# Design review: a nanobody against a Peptidase M15C domain-containing protein

The target was a Peptidase M15C domain-containing protein from Pseudomonadota, possibly a single domain of it.

Target sequence: MLNEIEDIRFTARSEENLAGVHPDLVRVIRLALRYSLVPFSVSEGLRSMARQREMLRAGKSQTLRSRHLTGHAVDVVAMPAGVVSWEWDYYAQIAVAVRRAARECGVGVEWGGEWKTLKDGPHFQLSFRDYPA

Starting nanobody: ELQLVESGGGLVQAGGSLTVSCAASGFTVSRRIMGWSRQAPGKERELVAMIYPDGDAVYADTVEGRFTISRDNAKNTLYLQMNSLKPEDTAMYYCVAGRPGARVVTGGRGLYWGQGTQVTVSG

Predicted starting complex, target first:
Amino acid sequence: MLNEIEDIRFTARSEENLAGVHPDLVRVIRLALRYSLVPFSVSEGLRSMARQREMLRAGKSQTLRSRHLTGHAVDVVAMPAGVVSWEWDYYAQIAVAVRRAARECGVGVEWGGEWKTLKDGPHFQLSFRDYPA
Amino acid sequence: ELQLVESGGGLVQAGGSLTVSCAASGFTVSRRIMGWSRQAPGKERELVAMIYPDGDAVYADTVEGRFTISRDNAKNTLYLQMNSLKPEDTAMYYCVAGRPGARVVTGGRGLYWGQGTQVTVSG
Repeated sequence: MLNEIEDIRFTARSEENLAGVHPDLVRVIRLALRYSLVPFSVSEGLRSMARQREMLRAGKSQTLRSRHLTGHAVDVVAMPAGVVSWEWDYYAQIAVAVRRAARECGVGVEWGGEWKTLKDGPHFQLSFRDYPA
Repeated sequence: ELQLVESGGGLVQAGGSLTVSCAASGFTVSRRIMGWSRQAPGKERELVAMIYPDGDAVYADTVEGRFTISRDNAKNTLYLQMNSLKPEDTAMYYCVAGRPGARVVTGGRGLYWGQGTQVTVSG
């Protein structure tokens, strides 16, 4: 692979947020960072049930069965100029990089931006088909 | 140091073709992830194509089958061939590249943008 791609790494904070995330998803997300034209960071990985209940009460989640609870999901934030952006096209581009990385790793990954309802551009998770836990 | 200079924009009739170019200096286009973005007035920027160093190319759904990204390594130049142009393709077209990193680039790379070249599709 190219020298520039090999040298790209997450910050310590993003790596902390990968703690407890399924190793296959970690491998995909690290490789995706190398394939993404848009810089991004990992904002959340493994989530406690207490946090999940808080999110449900605040209307930020619709379920107590989030894939974050088992380490099967991560959220990312796009940082195209070193600053967080919520513009959809950046997340679509990150998703292209994640798909390329997932294919290369042989890992089934779903992107929340492709969901029919309640689209979630920052969200990536291991597929239920391959990872039914 | 690092420069991306777009050219080749202009006025073209719907159904026509146009190629825009991006001359790069200060780095090698074939060693970086490169792309084209566009921005129409009042719209968000849209990444329309990108090319990986191994030559794999990815396109936005809105342009797939009509646009082709390529590069000429001898000229250190990135191209976007645009065919079957539609009025909705009217936009400022920008060349984009990842930053050349130090040995370790924390948090991913930033984007470098050119100044843009205007493409206007009439009809």

All structures and binding effects described here were predicted by computation, and none was measured experimentally.

## CDR2 and the CDR3 margins

The first variant combined p.Met50Tyr, p.Tyr52Gln, p.Ala97Leu and p.Arg103Tyr in the binder (numbered sequentially, not by an antibody scheme). In CDR2, Met50 had rested on target Val96, while Tyr52 had hydrogen-bonded to the backbone of target Tyr35 and packed against target Tyr35 and Arg100. In CDR3, Ala97 and Arg103 had only grazed target Leu37 and Asp7, respectively. The variant ranked worse than the starting design. It could not be placed reliably on the target; disruption of the CDR2 contacts was a plausible cause, though no mutation was isolated.

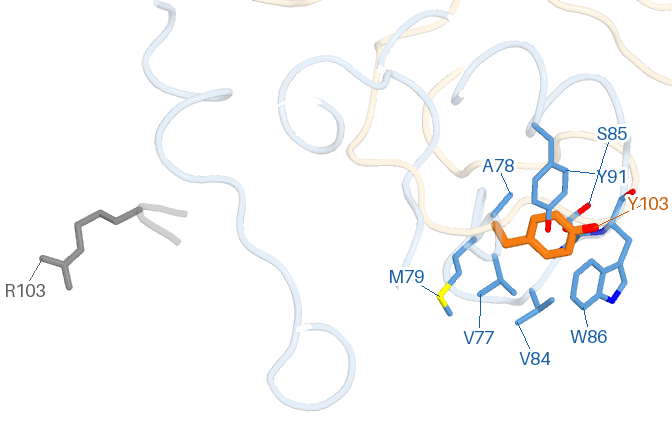
The p.Arg103Tyr site, overlaid on the earlier pose, with the old side chain gray, the new one orange and target residues including Met79, Trp86 and Tyr91 blue. These views use one predicted model apiece and draw its polar contacts as dashes; only those that persist from model to model count as bonds in the text.

The mutation p.Ala102Leu enlarged a CDR3 residue that had brushed target Asp7. The ranking stayed about the same, and alanine was retained. Leu102 found no consistent partner, which suggested that the added hydrophobic surface went unused.

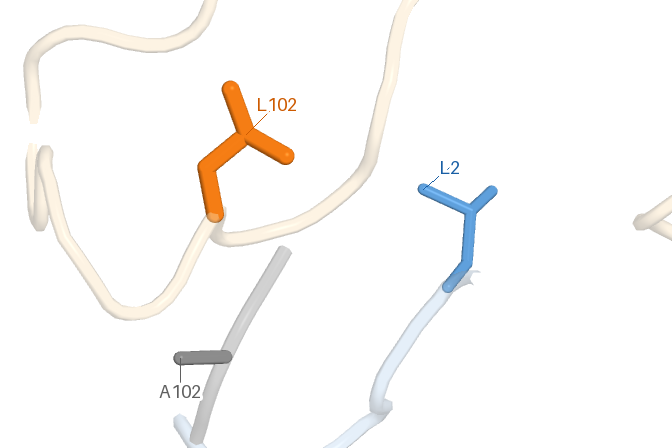
The p.Ala102Leu site with target Leu2, the old binder overlaid on the new pose.

Next, p.Tyr52Thr was paired with p.Arg109Tyr. Binder Tyr52 had engaged target Tyr35 and Arg100, whereas Arg109 in CDR3 had scarcely reached target Pro39. The predicted effect was negative. No dependable binding arrangement emerged. Threonine was probably too short to replace the tyrosine's contacts, although the CDR3 mutation may have contributed.

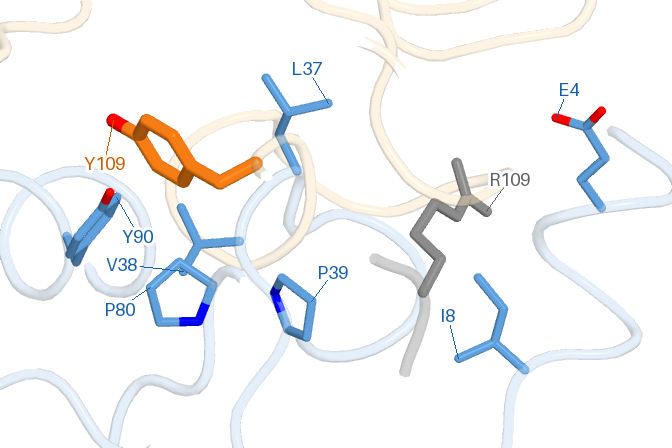
The p.Arg109Tyr site, overlaid on the earlier pose, with target Leu37, Val38, Pro39 and Pro80.

In CDR2, p.Pro53Leu replaced a proline in marginal contact with target Leu2. This was predicted to destabilize the complex, and the binder's position became uncertain. So faint a contact did not explain the result; proline's rigid backbone may have helped to orient its neighbors, Tyr52 and Asp54.

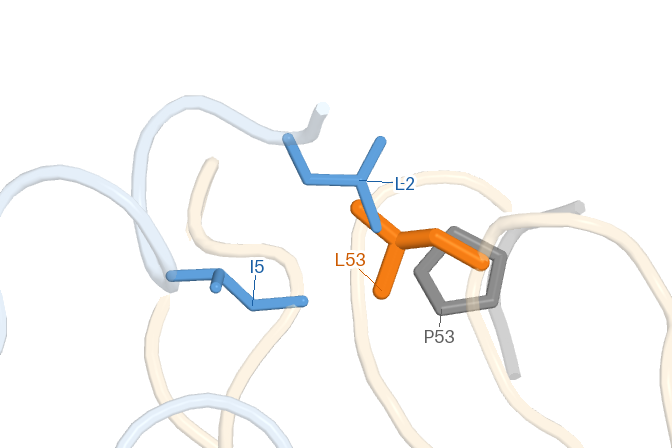
The p.Pro53Leu site, overlaid on the earlier pose, with target Leu2 and Ile5.

The mutation p.Tyr52Phe removed only the hydroxyl from the binder residue that had packed against target Tyr35 and Arg100 and bonded to the Tyr35 backbone. It ranked worse than the running best. The modelled complex was too uncertain to assign contacts, but because phenylalanine keeps the ring, the result pointed to a role for the hydroxyl's hydrogen bond.

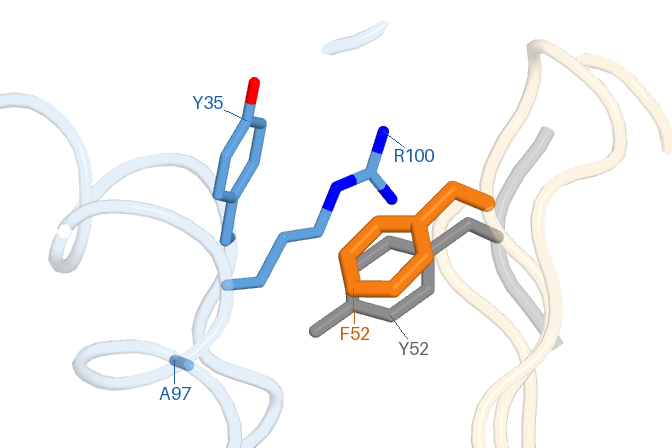
The p.Tyr52Phe site with target Tyr35, Ala97 and Arg100.

Two CDR3 mutations, p.Val104Ile and p.Leu111Ser, came together. Val104 had lightly touched target Arg9, and Leu111 had lain against target Leu37. Their predicted effect was negative, with no well-defined placement of the binder. A small polar serine would be expected to cover target Leu37 poorly, but its effect could not be separated from that of Ile104.

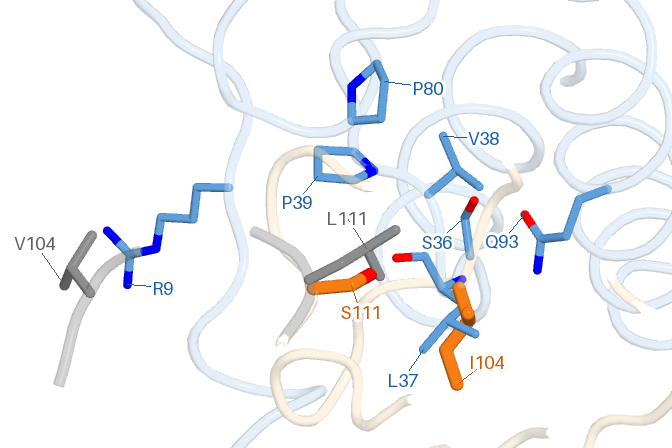
The p.Leu111Ser and p.Val104Ile sites, overlaid on the earlier pose, with target Arg9, Leu37, Val38 and Pro39.

## CDR3 along the target's Leu37 loop and N-terminal strand

Still on the starting design, p.Gly98Arg added a long side chain where CDR3 had made only glancing contact with target Leu37. The variant ranked better and became the running best. Arg98 hydrogen-bonded to the backbone of target Leu33 and Ser36 and packed against target Leu37 and Pro39. Elsewhere, binder Gly108 gained a backbone hydrogen bond with target Gly82. The likely benefit was that a side chain now occupied space glycine had left open, covering the hydrophobic loop while offering hydrogen-bond donors to nearby carbonyls.

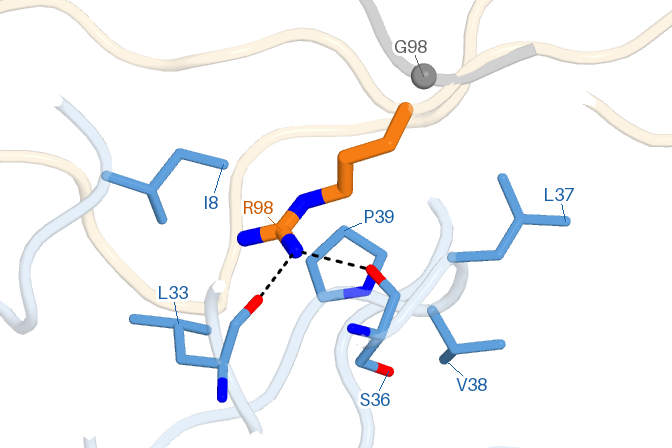
The p.Gly98Arg site with target Leu33, Ser36, Leu37 and Pro39.

The following variant carried p.Arg31Thr in CDR1 with p.Pro100Arg, p.Val105Pro and p.Leu111Ile in CDR3. Arg31 had skimmed target Met1 through Glu4, and Pro100 had grazed target Glu4. Val105 had shared a backbone hydrogen bond with target Arg9. Leu111 had covered target Leu37 and Pro39, with a backbone bond to target Pro80. The combination was predicted to stabilize the complex, and all four mutations were carried forward.

Thr31 made no lasting contact, binder Arg100 leaned on target Glu6, and Pro105 packed against target Thr11 and Met79. Ile111 kept the leucine's contacts and added target Val38. Binder Val104 now bonded to the backbone of target Arg9 and packed against target Ile8, while Arg98 gained a bond to the backbone of target Arg34. Proline cannot donate a backbone hydrogen bond, so it may have encouraged a better-fitting register along the target strand, but no single mutation could be credited.

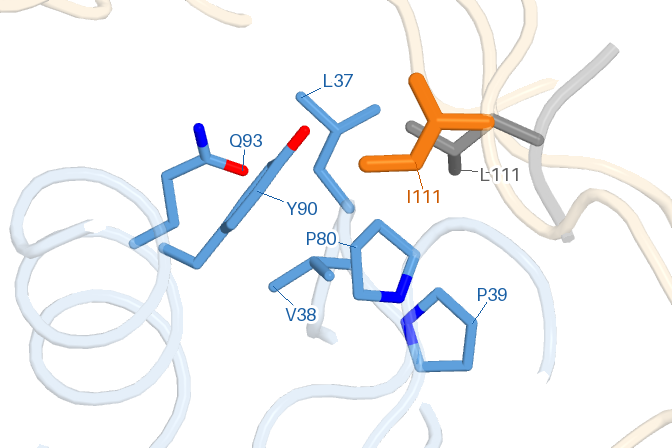
The p.Leu111Ile site with target Leu37, Val38, Pro39, Pro80 and Tyr90.

On this background p.Ala102Leu recurred, with binder Ala102 now sharing a backbone hydrogen bond with target Arg9. The predicted effect was about neutral, so the running best stood. Leu102 preserved that bond and packed against target Ile8 and Pro39. The extra contacts brought no evident gain, and the structure did not show why.

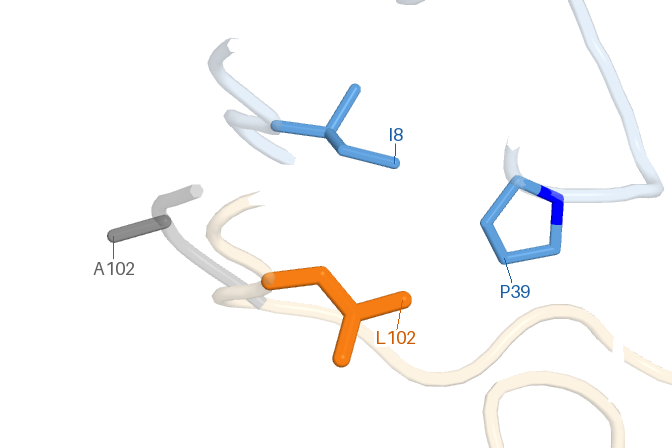
The p.Ala102Leu site with target Ile8 and Pro39.

## The target's Tyr35 region and the CDR3 backbone contacts

The mutation p.Tyr52Val put a short, branched side chain in place of the CDR2 ring that had contacted target Tyr35 and Arg100. It ranked far worse, and no trustworthy complex was obtained. Valine offers neither the ring's broad surface nor a hydroxyl for the target Tyr35 backbone, which probably accounted for the loss.

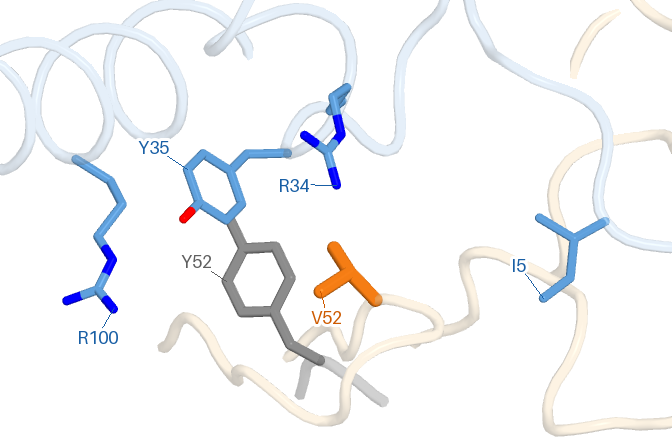
The p.Tyr52Val site with target Ile5, Arg34, Tyr35 and Arg100.

Another variant joined p.Asp56Glu in CDR2 to the reversions p.Arg98Gly, p.Arg100Pro and p.Ile111Leu. Asp56 had formed a salt bridge with target Arg100. Arg98 had bonded to the backbone of target Leu33, Arg34 and Ser36 and covered target Leu37. Binder Arg100 had touched target Glu6, and Ile111 had packed along target Leu37 to Pro39 with a backbone bond to target Pro80. The set was predicted to destabilize the complex greatly.

Glu56 bridged to both target Arg100 and Arg103, but Gly98 and Pro100 hardly met the target, and Leu111 retained only target Leu37. Binder Pro53 lost target Ile5, and Val104 lost its packing against target Ile8 and its backbone pairing with target Thr11. The weakened CDR3 interface seemed to outweigh any benefit from the added salt bridge.

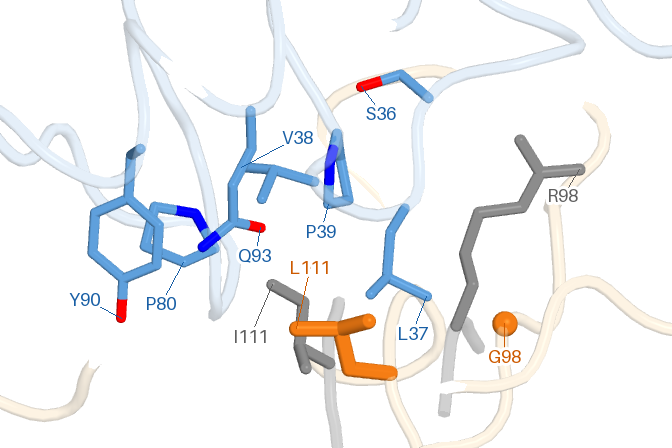
The p.Ile111Leu and p.Arg98Gly sites with target Ser36, Leu37, Val38, Pro39 and Pro80.

The pair p.Arg98Gln and p.Gly101Asp altered the arginine that had bonded to target Leu33, Arg34 and Ser36, and a CDR3 glycine whose backbone had bonded to target Glu6. This variant ranked worse. Gln98 made only faint contacts, even with target Leu37, and Asp101 had no stable partner. Binder Arg45 and Asp56 gained salt bridges to target Asp89 and Arg103, respectively, and Met50 met target Val96, but binder Leu47, Pro53 and Val104 all lost packing contacts. Looser contact at position 98 could have been responsible, as could an aspartate beside the target's acidic Glu6 and Asp7.

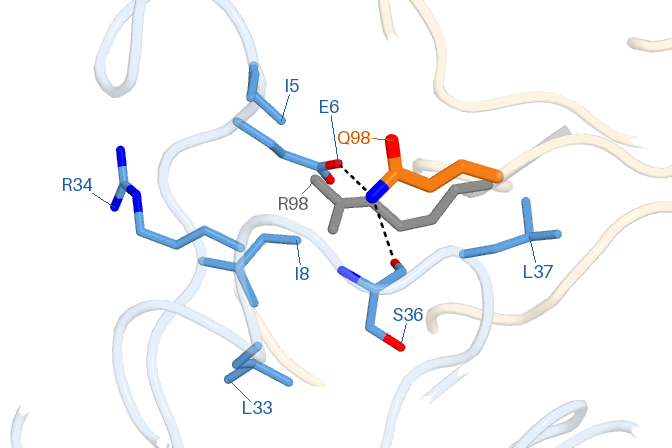
The p.Arg98Gln site with target Ile8, Leu33, Arg34, Ser36 and Leu37.

The mutations p.Val104Ile and p.Gly108Tyr followed. Binder Val104 had nestled among target Ile8, Leu33, Pro39 and Phe40, with backbone bonds to target Arg9 and Thr11, and Gly108 had paired with the backbone of target Gly82. The predicted effect was negative. Ile104 merely skirted target Arg9 to Thr11, and Tyr108 brushed target Ala81 and Gly82 without the hydrogen bond. The pocket may have been too tight for isoleucine, or the loop may have needed glycine's flexibility.

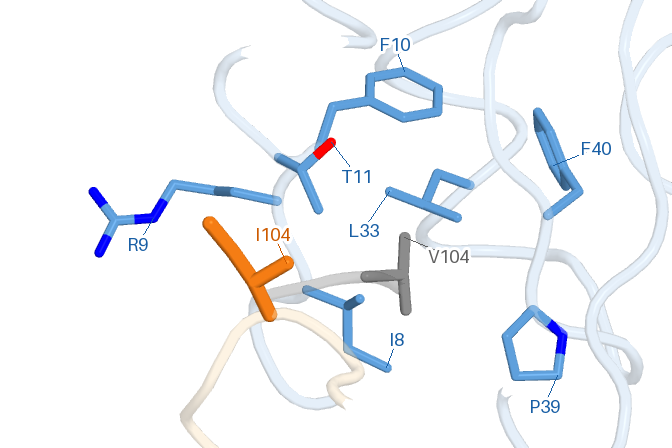
The p.Val104Ile site with target Ile8, Arg9, Thr11, Leu33, Pro39 and Phe40.

Then p.Tyr52Gln was combined with p.Gly110Ala. Binder Tyr52 had lain against target Tyr35 and Arg100, and Gly110 in CDR3 had shared a backbone bond with target Pro80. The variant ranked far below the running best. Gln52 kept the hydrogen bond to target Tyr35 but lost the ring's packing. Ala110 exchanged its backbone bond for contact with target Pro39, and binder Met50 gained target Leu37. A hydrogen bond alone appeared insufficient at position 52, though the lost bond at 110 may also have mattered.

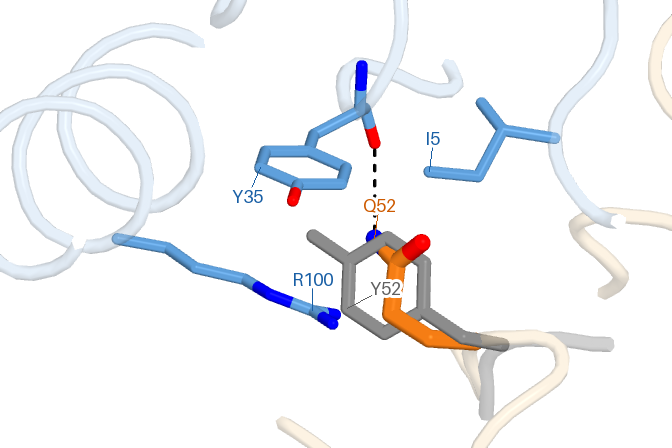
The p.Tyr52Gln site with target Ile5, Tyr35 and Arg100.

With p.Tyr52Val and p.Arg103Asp, the binder's partner for target Tyr35 and Arg100 changed alongside a CDR3 arginine that had bonded to the backbone of target Phe10. The predicted effect was strongly negative, and the binding geometry was unresolved. Aspartate could not donate the arginine's hydrogen bond, but Val52 alone had already caused a large drop, so the cost of the charge reversal remained unknown.

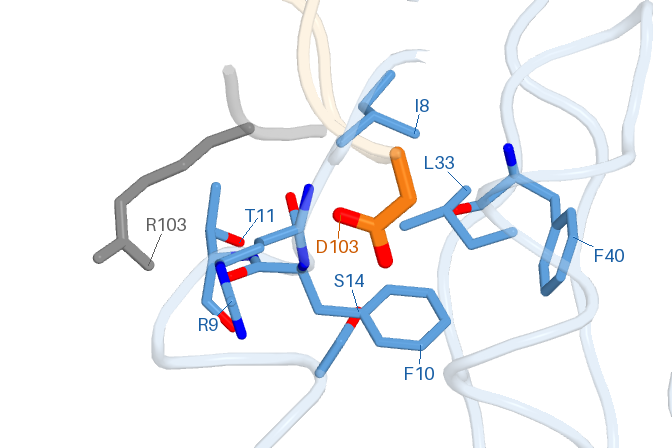
The p.Arg103Asp site, overlaid on the earlier pose, with target Ile8, Arg9, Phe10 and Thr11.

A broader variant comprised p.Tyr52Val, p.Pro53Asn, p.Arg109Tyr and p.Ile111Tyr. Tyr52 had held target Tyr35 and Arg100, Pro53 had rested on target Ile5, Arg109 had grazed target Pro80 and Ala81, and Ile111 had covered target Leu37 to Pro39. Together these mutations were predicted to destabilize the complex severely. No credible placement was found from which to read contacts. Val52 could have sufficed to explain the result, leaving the other mutations unjudged.

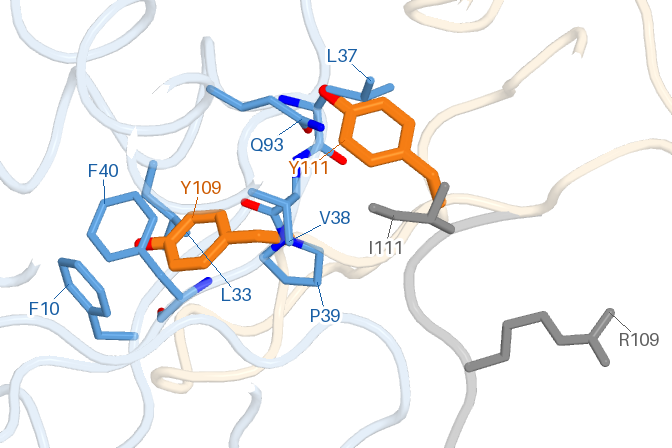
The p.Ile111Tyr and p.Arg109Tyr sites, overlaid on the earlier pose, with target Leu37, Val38, Pro39 and Phe40.

In CDR3, p.Arg98Asn was paired with p.Ala102Ile. Arg98 had bonded to the backbone of target Leu33, Arg34 and Ser36 and packed against target Leu37, while Ala102 had paired with the backbone of target Arg9. The variant ranked better, and both mutations were kept.

Asn98 retained the Leu37 packing without the arginine's hydrogen bonds. Ile102 bonded through its backbone to target Asp7 and Arg9 and packed against target Ile8 and Pro39. In the framework, Ser37 gained a hydrogen bond and Arg45 a salt bridge to target Asp89, while Leu47 lost target Leu37. Since Leu102 had made similar side-chain contacts without benefit, the extended backbone pairing or the framework contacts may have made the difference. Neither mutation was tested alone.

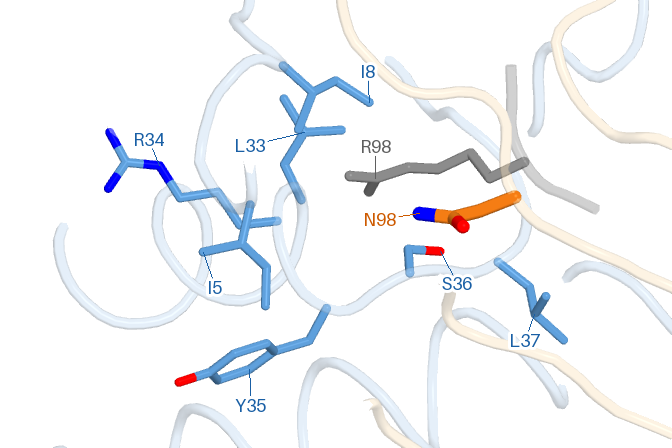
The p.Arg98Asn site with target Leu33, Arg34, Tyr35, Ser36 and Leu37.

## The whole interface

That variant was the best overall and ranked far better than the start, with a confidently predicted interface. Relative to the starting nanobody, it carried p.Arg31Thr, p.Gly98Asn, p.Pro100Arg, p.Ala102Ile, p.Val105Pro and p.Leu111Ile.

Final nanobody: ELQLVESGGGLVQAGGSLTVSCAASGFTVSTRIMGWSRQAPGKERELVAMIYPDGDAVYADTVEGRFTISRDNAKNTLYLQMNSLKPEDTAMYYCVANRRGIRVPTGGRGIYWGQGTQVTVSG

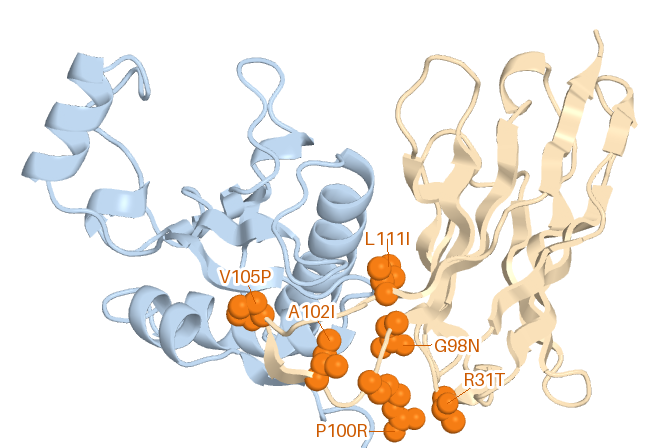
The final complex, with the target pale blue, the binder pale orange and the side chains that differ from the start as orange spheres.

In CDR2, the predictions favored tyrosine at 52, apparently for both its ring and its hydroxyl, and proline at 53. Binder Asp54 and Asp56 paired with target Arg100, with Asp56 also reaching target Arg103, while Met50 and Val58 covered target Val96. Framework Ser37, Arg45, Leu47 and Trp113 met the target helix around Asp89 and Tyr90. These supporting positions were not tested individually.

In CDR3, the predictions favored backbone pairing along target Asp7 to Thr11, with hydrophobic Ile102, a compact Val104 and Pro105 packed alongside, and binder Arg100 near the acidic N-terminus, where it bridged to target Glu4. They also favored covering the target's Leu37 loop with Ile111 and a side chain at 98 that packed against it, as asparagine and arginine did. The changes to avoid were replacing Tyr52 or Pro53 and leaving glycine at 98. Less certainly, because they appeared only in combinations, the predictions disfavored isoleucine at 104, serine at 111 and the tested replacements for the binder's glycines at 101, 108 and 110.